The binder covers a patch of helix and neighbouring loop on YhbY, a ribosome assembly RNA-binding protein from Legionellales. This surface mixes nonpolar side chains with polar and charged ones.

Target sequence: MNKEQLLQLKKNAHHLKPVILIGQKGLSDAVMNETDVALNAHECIKVKVSGCERDERPMIINTLCESLNATLIDTIGHIAVIYRKNDKKSR

Starting nanobody (VHH): EVQLVESGGGLVQTGGSLRLSCTASGSISSFDAMGWYRQVPGTQYELVAGIFRSGSTTYEDSVKGRFTISRDNAKNTLYLQMNSLKPEDTGMYYCAGLRPVPLRLSWGQGTQVTVSS

Modelled complex:
């Protein structure tokens, strides 16, 4: 992803609402499936990460993105903005 | 609970190299991800490099091309090869492993890396 694409995604993310909540139960199969469905539907989503320490969030977010083949666009406090292109929706 | 113990830190001059090791008391294949964090005291921890169960890796931009993370599952050991070291690489380096459920990192006690001018 180039710098121009990243900046456009960050701008569009301003209007997004959190759609996925990750709590102390973690990256369960249910959360992973829900996130996968959300990425397929919206491509760019907000994920709120709670139930962990601030310093733990980077590895948790990177693990989520790697597992779902998604790209981390931005982080704002407890919120990660992640993106995965869905070729069927980019017609 | 798997214990993580780092070694290999020390004092090195700018341009030098160090290899950090992190030995686990149990199987490292149980983690979804492992990585190296670093911290200058009084600052936040920074994820420097990560390696995932798949073998894929990630690096902070400032260390790309200079640091290489790797693992040996048979020896239950994680490595960080650090080349072309700079004074800004100075800090305490921690090995960490992620279990996804419950959401928690296992942390080592850290090894000091000091890069002199």
């Amino acid at each position: 992803m180039n710098k121009e694409q990243l900046l456009q995604l960050k701008k569009n993310a301003h209007h997004l609402k959190p759609v996925i909540l990750i709590g102390q139960k973690g990256l369960s199969d249910a959360v992973m499936n829900e996130t996968d469905v959300a990425l397929n539907a919206h491509e760019c989503i907000k994920v709120k990460v709670s139930g962990c320490e601030r310093d733990e969030r980077p590895m948790i977010i990177n693990t989520l993105c790697e597992s779902l083949n998604a790209t981390l666009i931005d982080t704002i406090g407890h919120i990660a903005v992640i993106y995965r292109k869905n070729d069927k929706k980019s017609r | 609970e798997v214990q993580l113990v780092e070694s290999g830190g020390g004092l090195v001059q700018t341009g030098g190299s160090l290899r950090l090791s992190c030995t686990a008391s149990g199987s490292i294949s149980s983690f979804d991800a492992m990585g190296w964090y670093r911290q200058v005291p009084g600052t936040q921890y920074e994820l420097v490099a990560g390696i995932f169960r798949s073998g894929s890796t990630t690096y902070e931009d400032s260390v790309k091309g200079r640091f290489t993370i790797s693992r040996d599952n048979a020896k239950n050991t994680l490595y960080l090869q650090m080349n072309s070291l700079k004074p800004e690489d100075t800090g305490m380096y921690y090995c960490a492993g992620l279990r996804p459920v419950p959401l928690r990192l296992s942390w080592g006690q850290g090894t000091q890396v000091t890069v002199s001018s």

All structures and binding outcomes here are computed, not measured. Numbering is sequential along each chain. Residues belong to the binder unless marked as the target's, and CDR1, CDR2 and CDR3 are its binding loops.

## Trial 1: position 105

What does isoleucine in place of Leu105, in CDR3, do? It gives a better predicted binder and is kept. Leucine lies against target Glu56 and Met59; isoleucine also reaches target Ile60, which may improve the nonpolar fit. Its backbone hydrogen bond to target Glu56 disappears, but framework Trp107 now bonds to that residue. Ala33 loosens against target Met59.

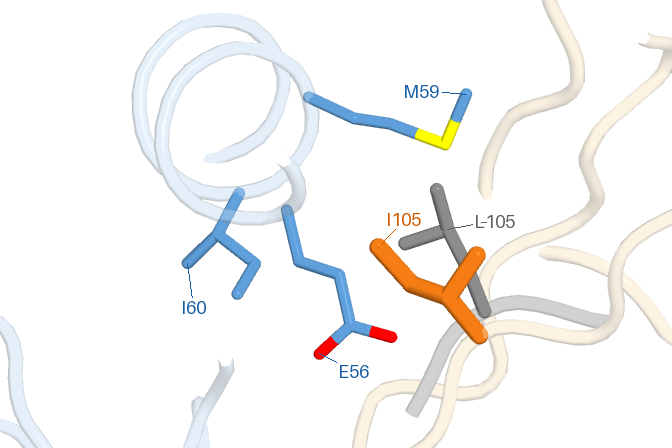
Isoleucine (orange) in place of Leu105 (gray), with target Glu56, Met59 and Ile60 (blue). Throughout, dashed lines are the polar contacts of just the one model drawn; only those that persist from model to model count as bonds in the text.

## Trial 2: positions 54, 98 and 101

What about arginine in place of Ser54, tyrosine in place of Leu98 and isoleucine in place of Val101? Together they are predicted to be strongly deleterious. Beforehand, Ser54 hydrogen-bonds to target Glu66, Leu98 covers target Met59, Ile60 and Thr63, and Val101 meets the target loop. Tyrosine may crowd the helix, but the variant cannot be placed reliably, so the cause is uncertain.

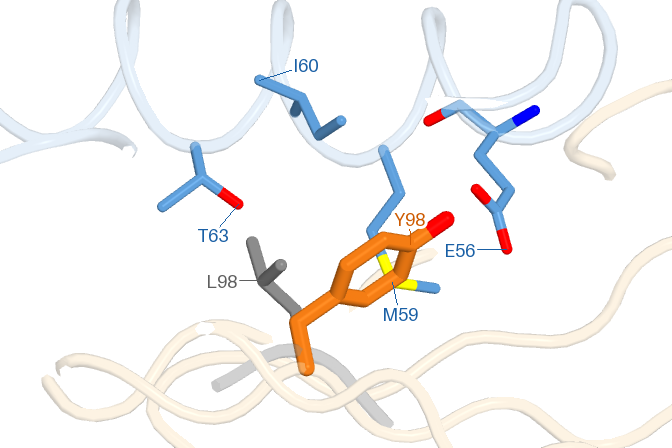
Tyrosine in place of Leu98, overlaid on the earlier pose, with target Met59, Ile60 and Thr63.

## Trial 3: positions 56, 97 and 103

How do tryptophan in place of Ser56, serine in place of Gly97 and proline in place of Leu103 fare? The result is a far poorer predicted binder, with no dependable structure. Ser56 and Gly97 only graze the target, whereas Leu103 shares a backbone hydrogen bond with target Gln24. Proline lacks an amide hydrogen and could disrupt this pairing, though its effect is not isolated.

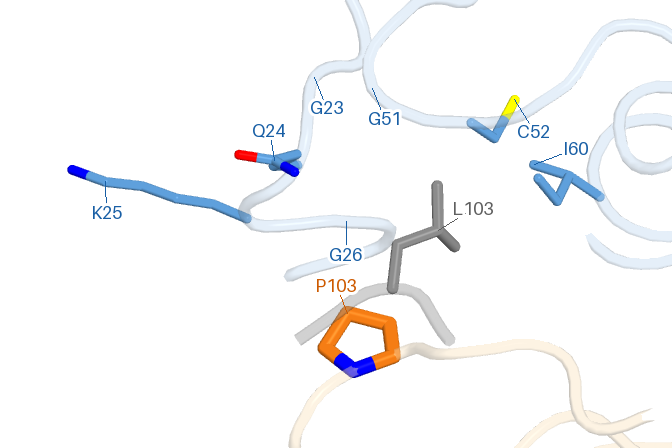
Proline in place of Leu103, overlaid on the earlier pose, with target Gln24, Gly26 and Ile60.

## Trial 4: position 33

What follows from valine in place of Ala33, in CDR1? It is predicted to be strongly deleterious. Alanine sits at the edge of contact with target Met59 and Thr63. Two added methyl groups may suit this partly polar spot badly, but the complex is too uncertain to show it.

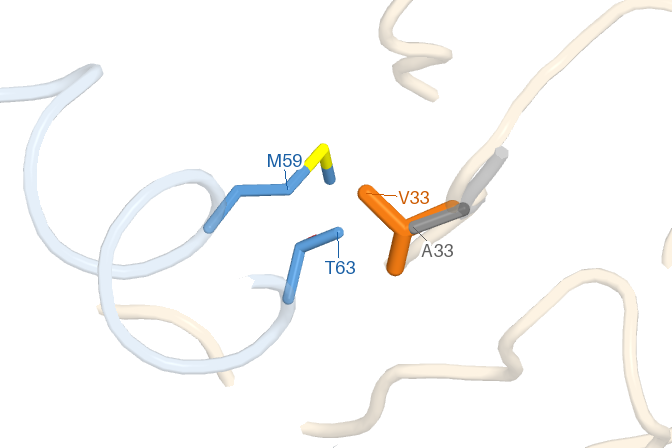
Valine in place of Ala33, overlaid on the earlier pose, with target Met59 and Thr63.

## Trial 5: position 32

How does histidine in place of Asp32 compare? This CDR1 edit is predicted to be neutral and is not kept. Aspartate skims target Thr63, and histidine only brushes target Thr63 and Ser67, suggesting a peripheral position.

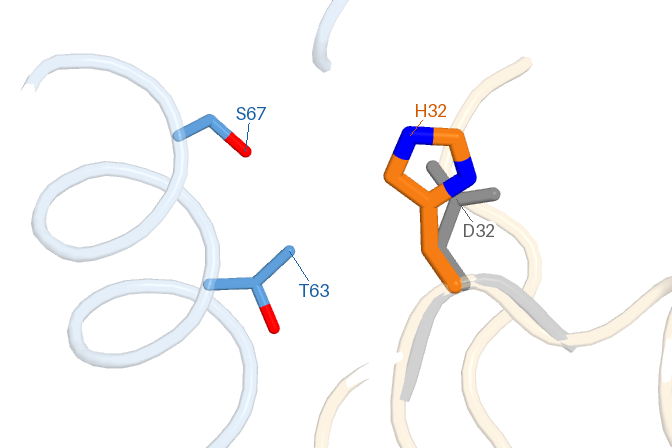
Histidine in place of Asp32, with target Thr63 and Ser67.

## Trial 6: position 52

What happens with serine in place of Phe52, in CDR2? The design becomes a far poorer predicted binder. The ring rests on target Asn62, Thr63 and Glu66, while serine, probably too small, holds no lasting contact. Ser54 and Pro100 also lose their hydrogen bonds, and a new salt bridge from Arg104 to target Glu56 does not compensate.

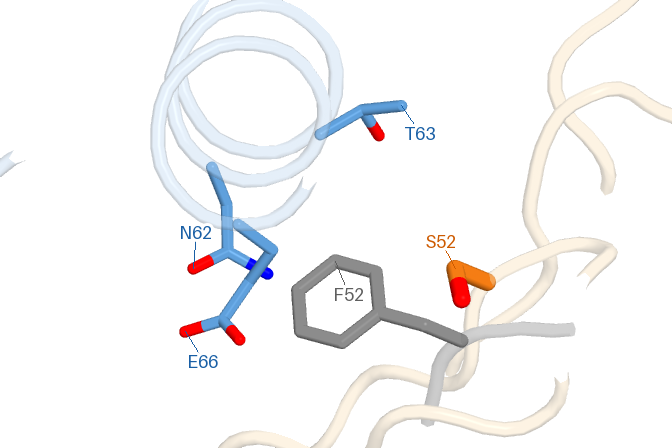
Serine in place of Phe52, with target Asn62, Thr63 and Glu66.

## Trial 7: positions 52, 96 and 103

What of lysine in place of Phe52, threonine in place of Ala96 and histidine in place of Leu103? The set is predicted to be strongly deleterious and yields no trustworthy complex. Ala96 hardly reaches the target, so likelier causes are losing the Phe52 ring or the leucine that covers target Gly26 and Ile60.

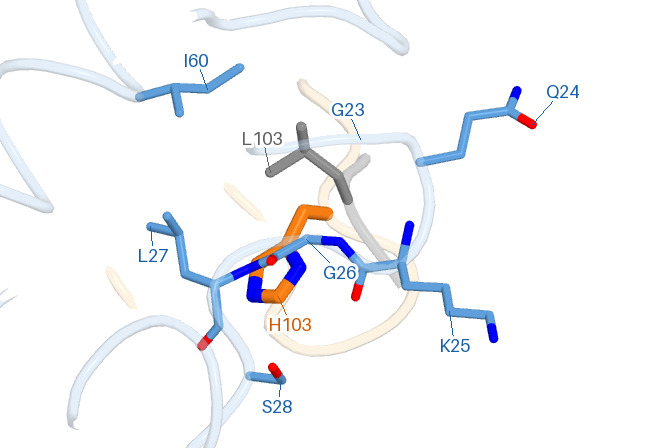
Histidine in place of Leu103, overlaid on the earlier pose, with target Gln24, Gly26 and Ile60.

## Trial 8: positions 35, 52 and 105

How do asparagine in place of Gly35, methionine in place of Phe52 and leucine in place of Ile105 combine? They make a far poorer predicted binder whose placement is unresolved. Leucine undoes the first trial's edit, methionine removes a flat ring, and asparagine adds bulk near target Met59. Any of these could contribute.

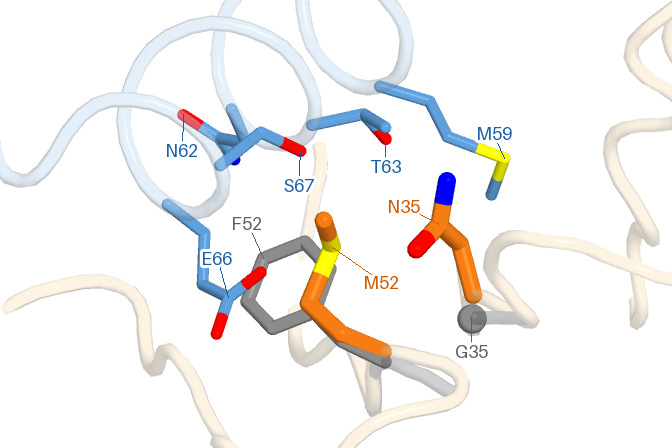
Methionine in place of Phe52 and asparagine in place of Gly35, overlaid on the earlier pose, with target Met59, Asn62 and Glu66.

## Trial 9: position 52

What does asparagine in place of Phe52 bring? It is predicted to be strongly deleterious. No reliable arrangement emerges; a short polar amide presumably cannot replace the ring's broad contact with the target helix.

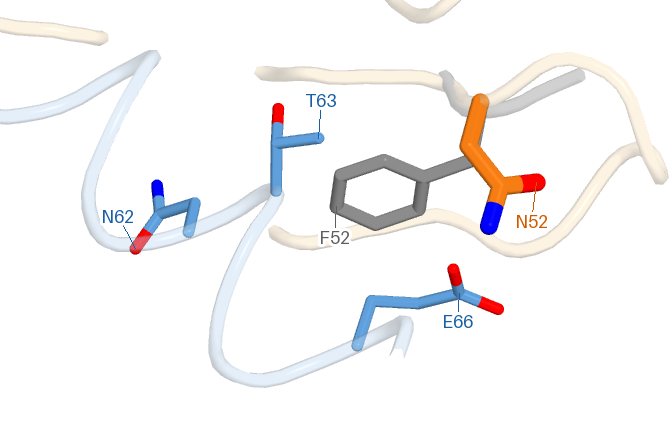
Asparagine in place of Phe52, overlaid on the earlier pose, with target Asn62, Thr63 and Glu66.

## Trial 10: position 52

How does lysine in place of Phe52 fare alone? The variant is a far poorer predicted binder. Lysine still meets target Glu66 but gives up target Asn62 and Thr63. Opposite charge appears to be no substitute for the ring's shape.

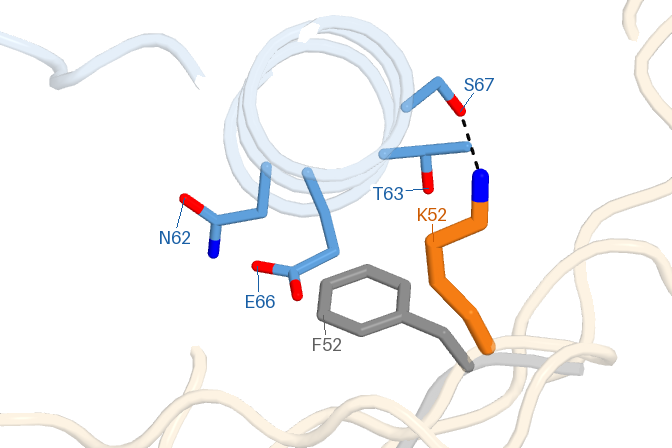
Lysine in place of Phe52, with target Asn62, Thr63 and Glu66.

## Trial 11: position 33

What about threonine in place of Ala33? It is predicted to be beneficial and joins Ile105 in the best design so far. Where alanine makes only glancing contact, threonine presses against target Met59 and hydrogen-bonds to target Thr63. Leu103 also settles against target Gln24. Since valine has nearly the same shape, the hydroxyl probably makes the difference.

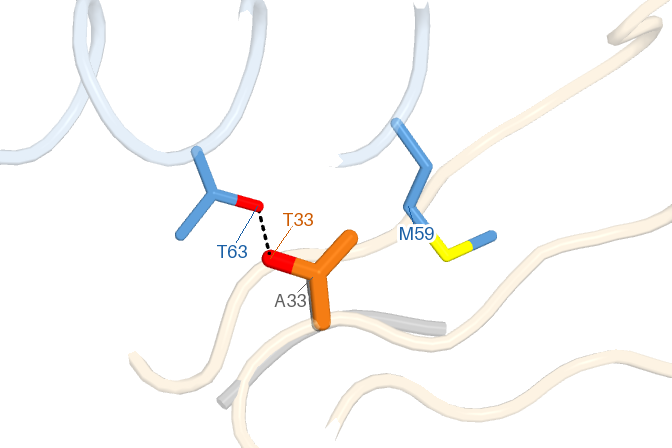
Threonine in place of Ala33, with target Met59 and Thr63.

## Trial 12: position 100

What follows from isoleucine in place of Pro100, in CDR3? The edit is predicted to be neutral and is set aside. Both residues touch target Leu27 and hydrogen-bond to its backbone. Isoleucine adds contact with target Thr63, and Tyr37 with target Met59, without evident benefit.

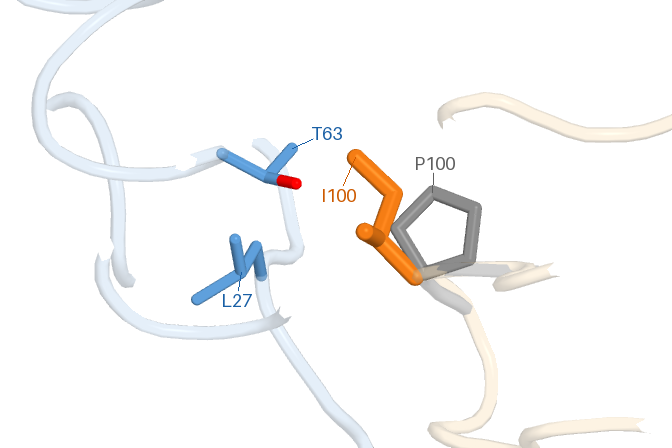
Isoleucine in place of Pro100, with target Leu27 and Thr63.

## Trial 13: positions 100, 101 and 103

What happens with lysine in place of Pro100, isoleucine in place of Val101 and tyrosine in place of Leu103? A far poorer predicted binder results, with no credible placement. The original residues line the target loop, bonding to the backbone of target Gln24 and Leu27. Added charge or bulk may upset this close fit.

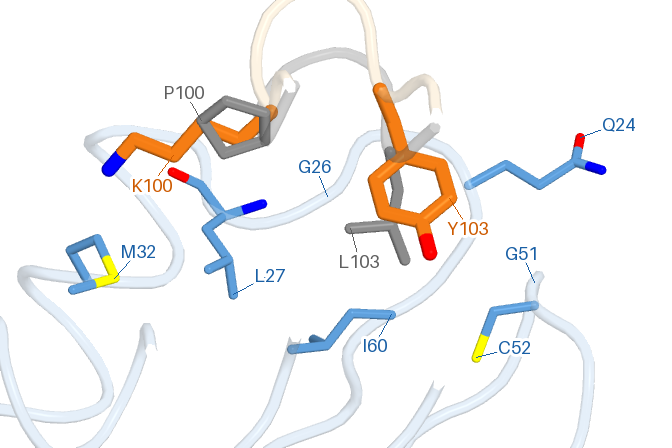
Tyrosine in place of Leu103 and lysine in place of Pro100, overlaid on the earlier pose, with target Gln24, Leu27 and Ile60.

## Trial 14: position 102

How does glycine in place of Pro102 compare? It is predicted to be strongly deleterious. Proline scarcely meets the target, and glycine gains a backbone hydrogen bond to target Lys25. However, Pro100 and Val101 no longer rest on target Leu27, and Leu103 loses its backbone bond to target Gln24. Proline's rigidity probably holds its neighbours in position.

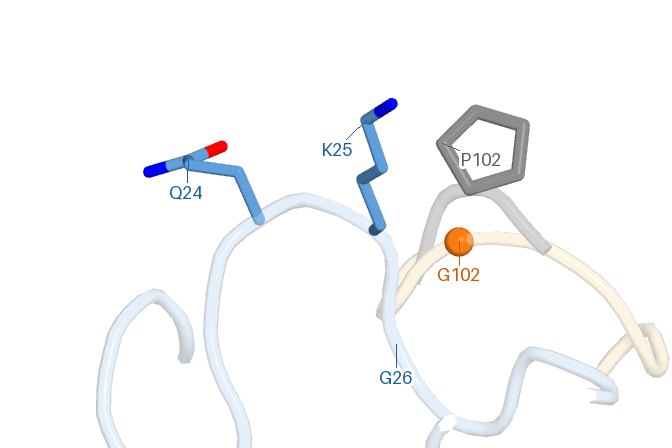
Glycine in place of Pro102, with target Gln24, Lys25 and Gly26.

## Trial 15: positions 54, 100 and 105

What of alanine in place of Ser54, isoleucine in place of Pro100 and phenylalanine in place of Ile105? The combination is a better predicted binder, and all three are kept. Alanine gives up the hydrogen bond to target Glu66, isoleucine preserves the contacts with target Leu27, and phenylalanine covers target Glu56 and Met59 but not Ile60. Tyr37 and Pro102 gain contacts, while Tyr45 and Leu98 lose some. These exchanges do not clearly explain the improvement, and no single edit can be credited.

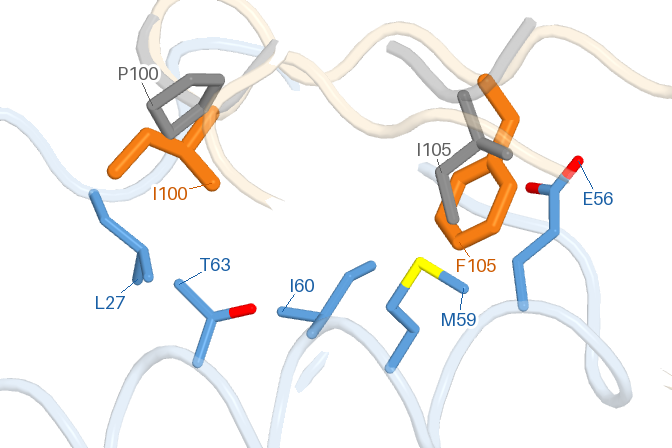
Isoleucine in place of Pro100 and phenylalanine in place of Ile105, with target Leu27, Glu56 and Met59.

## Trial 16: positions 35, 52 and 102

How do leucine in place of Gly35, lysine in place of Phe52 and asparagine in place of Pro102 fare? They are predicted to be strongly deleterious, leaving the complex uncertain. Lysine alone is costly in trial 10; bulk near target Met59 and a looser CDR3 beside target Lys25 may add to that.

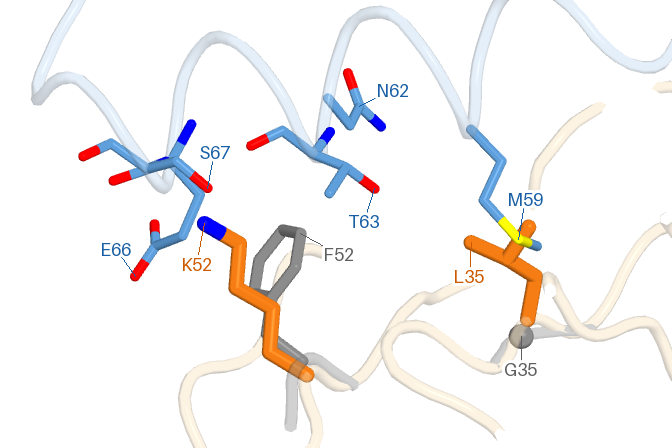
Lysine in place of Phe52 and leucine in place of Gly35, overlaid on the earlier pose, with target Met59, Asn62 and Glu66.

## What the predictions favor

The overall best, from trial 15, carries Thr33, Ala54, Ile100 and Phe105 and is a far better predicted binder than the start, with a confidently modelled interface.

Final sequence: EVQLVESGGGLVQTGGSLRLSCTASGSISSFDTMGWYRQVPGTQYELVAGIFRAGSTTYEDSVKGRFTISRDNAKNTLYLQMNSLKPEDTGMYYCAGLRIVPLRFSWGQGTQVTVSS

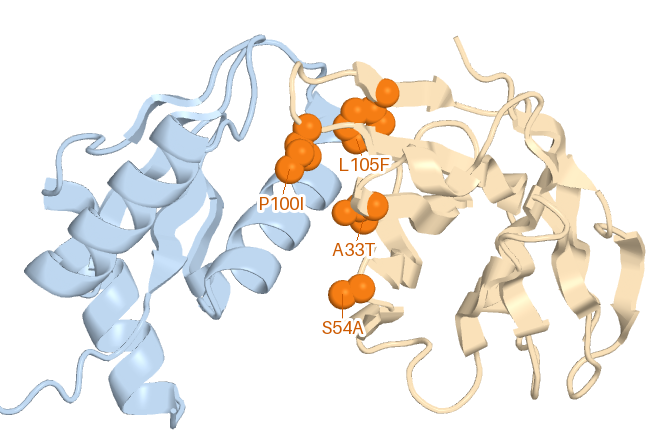
The final complex, with the target pale blue, the binder pale orange and side chains that differ from the start as orange spheres.

The predictions favor nonpolar cover around target Met59 and Ile60, supplied by Leu47, Leu98, Leu103 and isoleucine or phenylalanine at 105. They favor phenylalanine at 52 against the helix, and threonine at 33 to hydrogen-bond with target Thr63. Tyr37, Trp107 and Ser56 add hydrogen bonds to target Asp55, Glu56 and Glu66, respectively. Along the target loop, they favor backbone pairing through positions 100 and 103, with proline or isoleucine at 100 and rigid proline at 102.

They disfavor small polar residues or lysine at 52, valine at 33 and glycine at 102. Larger residues at 35 and replacements for Leu98 or Leu103 also look risky, though these appear only alongside other edits.